Client: My target is a CheW-like domain-containing protein from Bacillaceae: METDKHILFKLKEQTFAVHVQQIVSIERELSLTKVPRTPDFMMGVTEMRGIMTPIIDLRERLNLGGVEITDQTRTLVVQVDDMQIGMLVDQATEVKDIPSSLIKSAPKLVGEIKDTFLLGVATIDDELILLLDLEQIIQFTEKNQLQEVMNELD

The starting design is a 69-residue minibinder: NNEDAYKFSMSIILFLVSVIAEYGNDEEVKILVKMVKDMMSSPDWKSKDGLNKMIKALIKYLKEVLKNQ

Folding the sequences together gives this model.
Amino acid sequence: METDKHILFKLKEQTFAVHVQQIVSIERELSLTKVPRTPDFMMGVTEMRGIMTPIIDLRERLNLGGVEITDQTRTLVVQVDDMQIGMLVDQATEVKDIPSSLIKSAPKLVGEIKDTFLLGVATIDDELILLLDLEQIIQFTEKNQLQEVMNELD
Amino acid sequence: NNEDAYKFSMSIILFLVSVIAEYGNDEEVKILVKMVKDMMSSPDWKSKDGLNKMIKALIKYLKEVLKNQ
Repeated sequence: METDKHILFKLKEQTFAVHVQQIVSIERELSLTKVPRTPDFMMGVTEMRGIMTPIIDLRERLNLGGVEITDQTRTLVVQVDDMQIGMLVDQATEVKDIPSSLIKSAPKLVGEIKDTFLLGVATIDDELILLLDLEQIIQFTEKNQLQEVMNELD
Repeated sequence: NNEDAYKFSMSIILFLVSVIAEYGNDEEVKILVKMVKDMMSSPDWKSKDGLNKMIKALIKYLKEVLKNQ
């Protein structure tokens, strides 16, 4: 049985999707510890099941305007190499099958396939859904920046 | 920082433009070009607000283009 399952989430009024296999967990509540002199997208750190986890504001990372914490706010937890990272989103609304036949992507350019964090778009029930690769959002230099912050906390 | 934020906005914008150009008909692509040129004619188009207005407009237009499929 092939799964095309995605987790739908919102940043402001726009719906995005991420392949379910990228997500370790979705958390409802966080006790954040702020870390001084970090980039604006760095909300802080929290301990998740014994692991100190950096938490980023995905809206701010994408330059869409900082998150406003509400009861609907969720944290999408992803694993990138040996680092666990939480990403705040405005809502995480459902799990939905998005068949690859419904996904429209940008033309591929030779040598540029891995430089984008937007994989494609799909229209489902008149709603435009933007498919994200959350691992690609964490660039190597950004991951090293987060690792340096986490190292200083040790 | 500001240059990293600009790069993320531009990546989103270029992605949206590319999808509209790939799937839009000739008239829709002409409208896209005019939209982008008009939005970039504002002296503050590279600002956070300008880039976000451009992203919002492109998402709305992409929805219209795909509806016509």

How does it sit?

Consultant: Binder helix 1 lays F8, I12 and F15 across a largely hydrophobic patch that includes target L62, F117, L118 and V121, while binder Y23 reaches target K104 and S105. Helix 3 runs from target E60 and N63 past Q14 to L128. All structures here are predicted, and every verdict on binding is computed from them, not measured.

Client: With that as the working design, what does editing the binder to D4Y/I59Q/L66D do?

Consultant: It is expected to reduce affinity. Y4 meets target E142, Q59 hydrogen-bonds to target Q14, and D66 turns leucine's contact with target K104 into a salt bridge. However, Y23 loses its hydrogen bond to the target S105 backbone, and K48 its salt bridge to target E60. The new polar contacts may not repay the cost of shedding water.

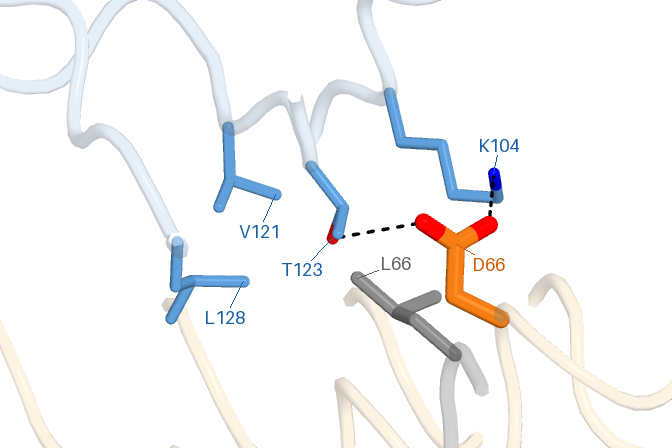
L66D beside target K104 and T123, with the old side chain gray, the new one orange and target residues blue. Only one of the repeated predictions is pictured each time, with dashes for its possible hydrogen bonds; the discussion ignores those that don't recur across predictions.

Client: And N52S/I55K/I59K?

Consultant: That step scores far below the working design. The shorter S52 loses asparagine's hydrogen bond to the target N63 backbone, and K55 gives up a faint contact with target L64. K59 hydrogen-bonds to target Q14, but binder I12 leaves target F117.

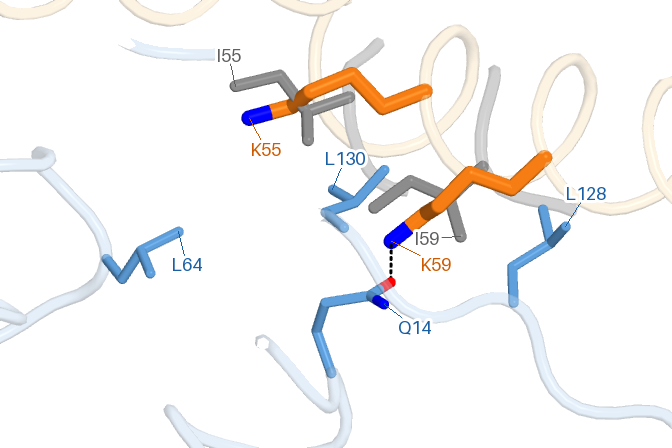
I59K and I55K near target Q14, L64 and L128.

Client: What about Y23N?

Consultant: The predicted effect is strongly negative. Asparagine still touches target K104, but lacks tyrosine's broad ring and loses the hydrogen bond to the target S105 backbone.

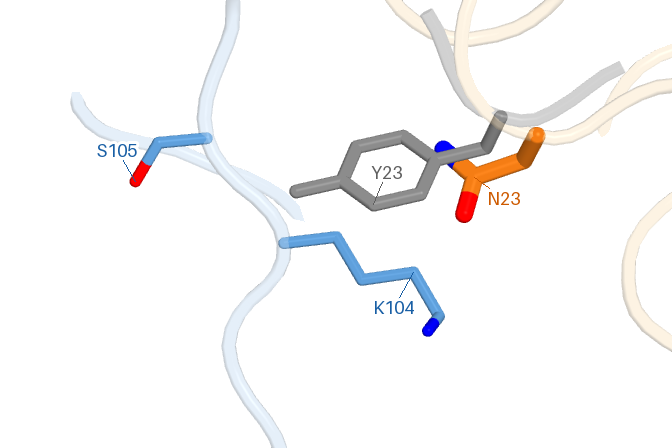
Y23N with target K104 and S105.

Client: How does A5S/I12V/L16M fare?

Consultant: It is predicted to bind much worse. Binder positions 5 and 52 both lose hydrogen bonds to target N63. V12 keeps isoleucine's partners and M16 settles closer against target L130, apparently without compensating.

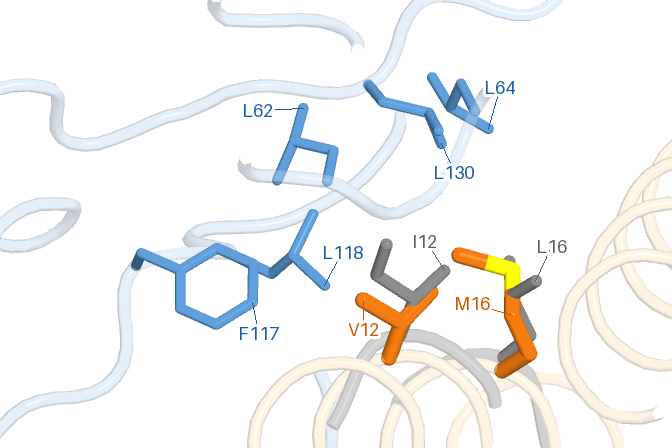
I12V and L16M among target F117, L118 and L130.

Client: And I12V alone?

Consultant: It is computed to be unfavorable, though less so than the triple edit. Valine still meets target F117 and L118, but with one carbon fewer it probably fills this hydrophobic space less well.

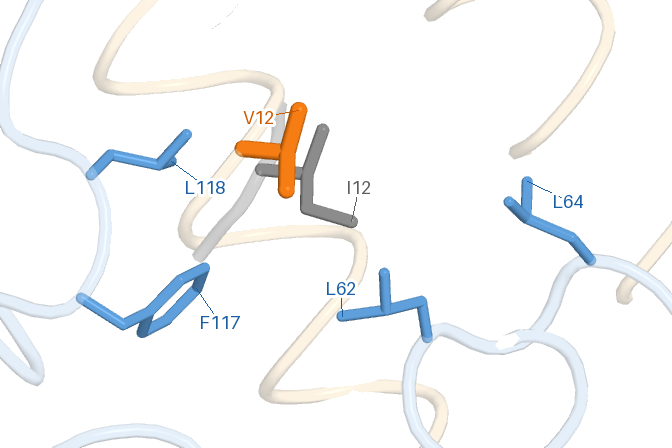
I12V beside target L62, L64, F117 and L118.

Client: What does Y23R do?

Consultant: It is expected to reduce affinity sharply. Arginine stays against target K104 but misses the bond to target S105. Since short asparagine and long arginine both fall short, I infer that tyrosine's ring and hydroxyl suit this site. Placing arginine beside lysine may also add repulsion.

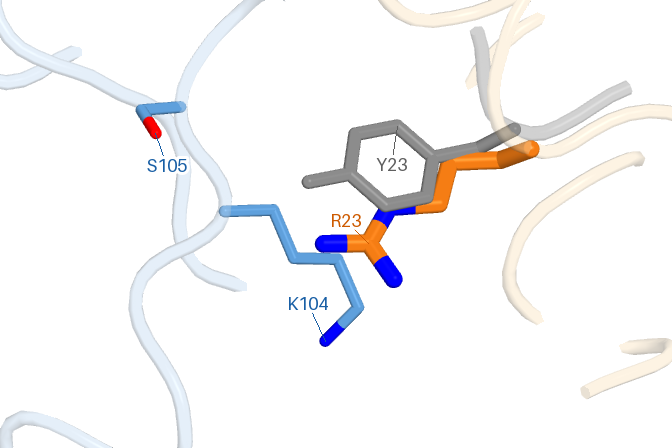
Y23R next to target K104 and S105.

Client: What about F8N?

Consultant: This scores below the working design. Phenylalanine lies against target R61, L62, F117 and E142, whereas asparagine only grazes R61 and F117, seemingly offering little in exchange for the ring.

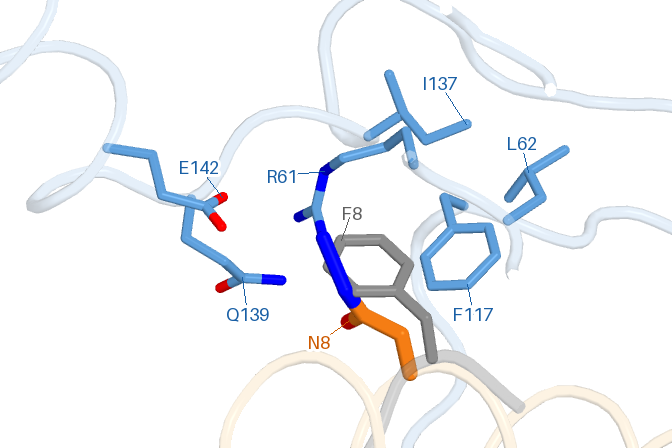
F8N amid target R61, L62, F117 and E142.

Client: And I59K by itself?

Consultant: Predicted affinity is about unchanged. Where isoleucine rests against target Q14, lysine hydrogen-bonds to it and reaches target L128, though the bonds to target S105 and E60 disappear elsewhere. This suggests that the drop with N52S/I55K/I59K involves the other edits or their combination.

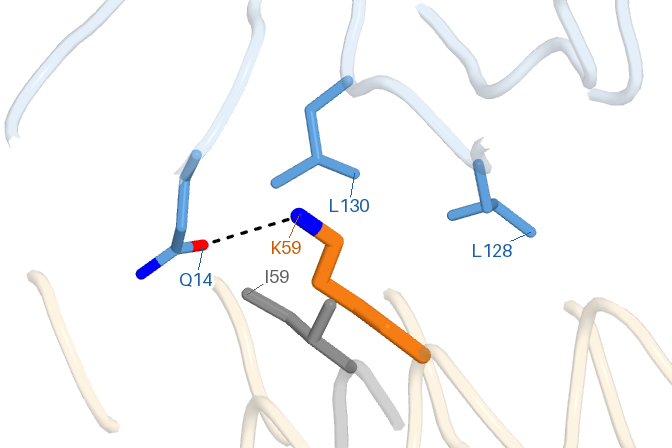
I59K with target Q14, L128 and L130.

Client: How about F8T?

Consultant: The predicted effect is positive, and F8T joins the working design. Threonine gives up target F117 and E142, but keeps target L62 and hydrogen-bonds to target R61. Its hydroxyl and methyl may suit this partly polar, partly hydrophobic spot in a way asparagine cannot. Binder L14 also gains target I113, but it does so with F8N too, so that alone is no explanation.

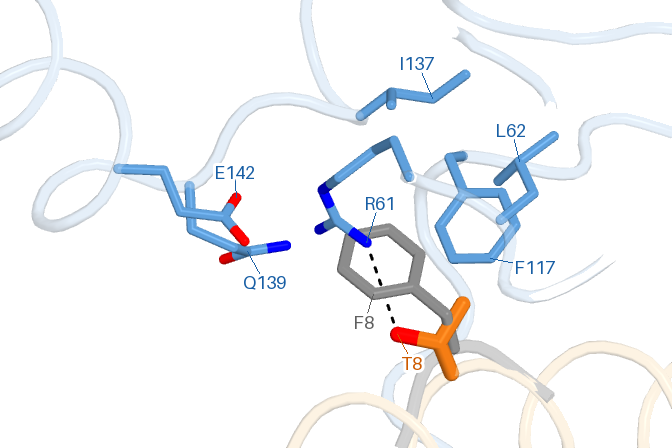
F8T amid target R61, L62, F117 and E142.

Client: From there, what does S9T/Y23A/I59V give?

Consultant: It is computed to be highly unfavorable. T9 preserves the hydrogen bond to target N63, V59 shifts from target Q14 to L128, and A23 loses target K104. The earlier tyrosine edits make Y23A the likeliest cause, though this step doesn't isolate it.

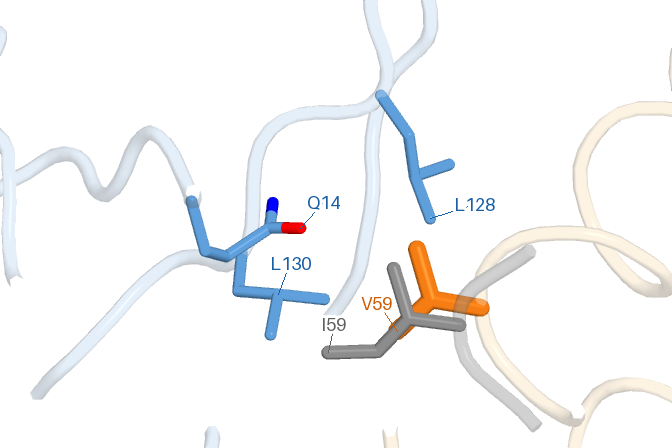
I59V near target Q14, L128 and L130.

Client: And A5G?

Consultant: It scores about level, so alanine stays. Glycine loses the packing against target N63 but retains the backbone hydrogen bond, which may be the part that matters.

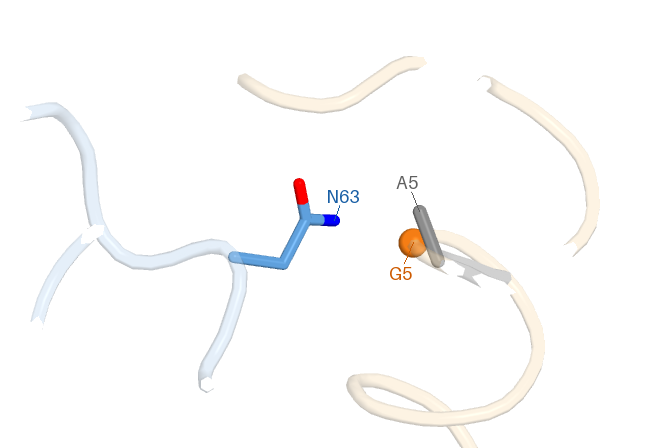
A5G beside target N63.

Client: What happens with A5T/N52Y/I59N?

Consultant: The design is predicted to bind far worse. T5 and Y52 both lose hydrogen bonds to target N63, with Y52 bonding to target K12 instead, and N59 only brushes target Q14. As with A5S/I12V/L16M, a disturbed hold on the target's N63 loop is a plausible reason.

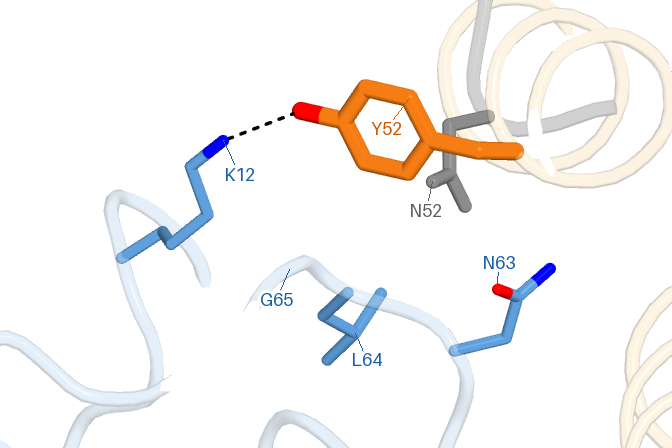
N52Y with target K12, N63 and L64.

Client: What about K56N?

Consultant: The predicted effect is neutral, and the edit isn't kept. Asparagine drops lysine's salt bridge to target E13, so that pairing appears dispensable.

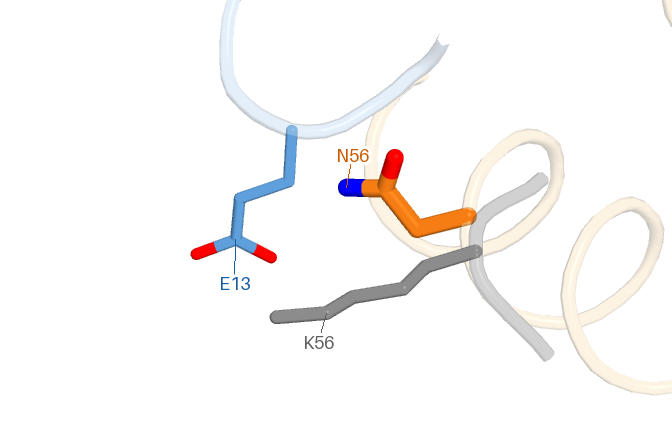
K56N and target E13.

Client: And L62M in the binder?

Consultant: Expected affinity hardly moves, so leucine remains. Methionine touches the same target residues, V121 and L128, consistent with one hydrophobic side chain standing in for another.

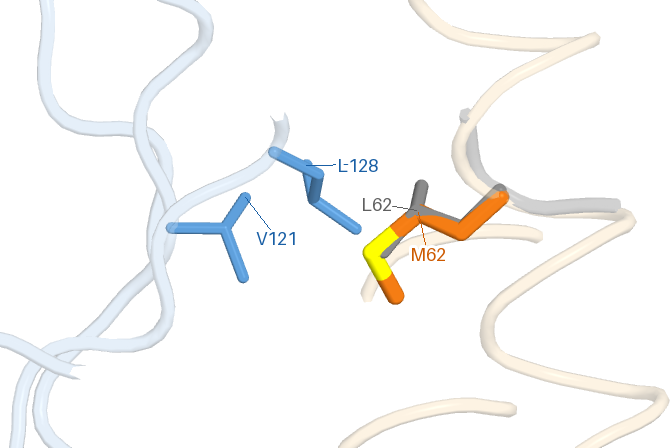
Binder L62M beside target V121 and L128.

Client: How does S11K/V19K/E22F do?

Consultant: It scores far below the working design. Beforehand, S11 touches target D115 and F117, V19 target A106, and E22 target P107. Afterward the binder cannot be placed reliably, so there are no new contacts to explain the result. Lysines facing nonpolar surface could be responsible.

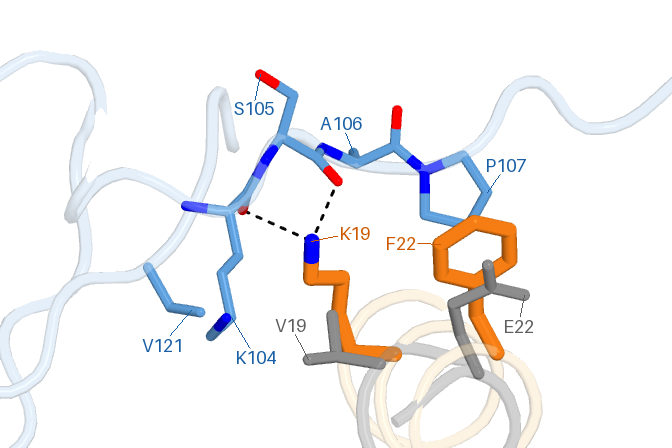
V19K and E22F near target A106, P107 and V121.

Client: What about V19M/K48R/A57S?

Consultant: It is expected to enhance affinity, and all three edits enter the working design. Where valine touches target A106, the longer M19 reaches target K104, S105 and V121, although binder L62 loses V121. R48 retains the salt bridge to target E60 and adds contact with target G65. Position 57 has no lasting target contact either way. Fuller packing at 19 and 48 may explain the gain, but no single edit can take the credit.

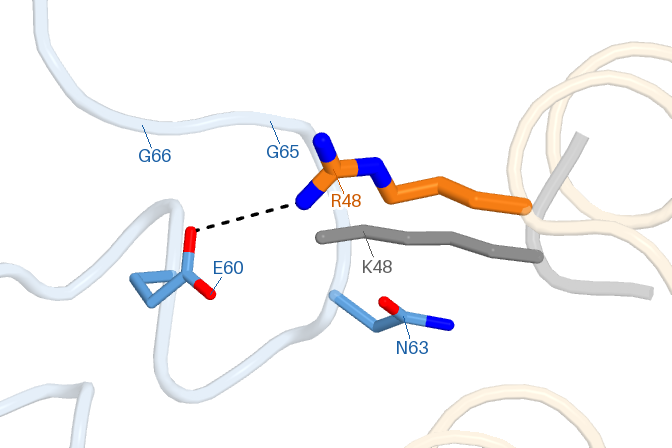
K48R with target E60, N63 and G65.

Client: And S11W/S18Q/L66K?

Consultant: The predicted effect is large and negative. W11 trades target F117 for I113, K114 and T116; Q18 trades target V110 for L109; and K66 leaves target K104 for V121 and T123. Binder R48 also loses target G65. The bulkier side chains may disturb how the helices sit, and target K104 may repel the new lysine.

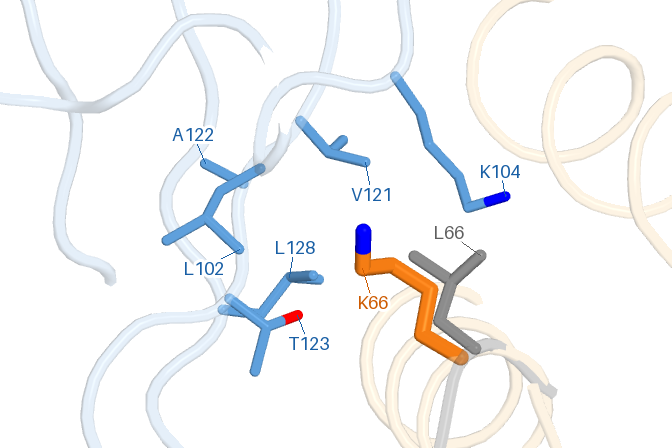
L66K among target K104, V121 and T123.

Client: Which design comes out best overall?

Consultant: The one carrying F8T/V19M/K48R/A57S, which is predicted to bind far better than the start and has a confidently modelled interface: NNEDAYKTSMSIILFLVSMIAEYGNDEEVKILVKMVKDMMSSPDWKSRDGLNKMIKSLIKYLKEVLKNQ

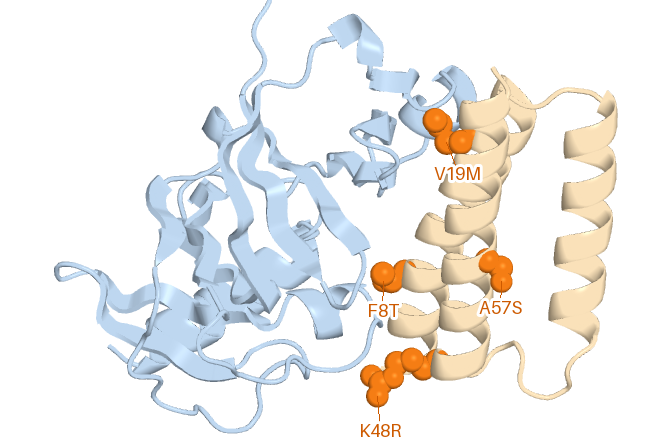
The whole final complex, with the target pale blue, the binder pale orange and the F8T/V19M/K48R/A57S side chains as orange spheres.

Client: So what does this target want from a binder?

Consultant: The predictions favor a hydrophobic center on helix 1, with isoleucine at 12 against target F117 and L118, beside F15, which is never varied. They favor threonine at 8 to engage target R61 and L62, and tyrosine at 23 for target K104 and S105. Methionine at 19 and arginine at 48 are favored as part of a set with S57. Hydrogen bonds from binder A5, S9 and N52 to target N63 look worth preserving, while binder positions 5, 56, 59 and 62 each tolerate a substitution.

They argue against shortening I12, replacing Y23 or putting asparagine at 8. Less certainly, since those edits come in groups, they also disfavor replacing N52, placing bulky residues at 11, or introducing charges at 19 and 66.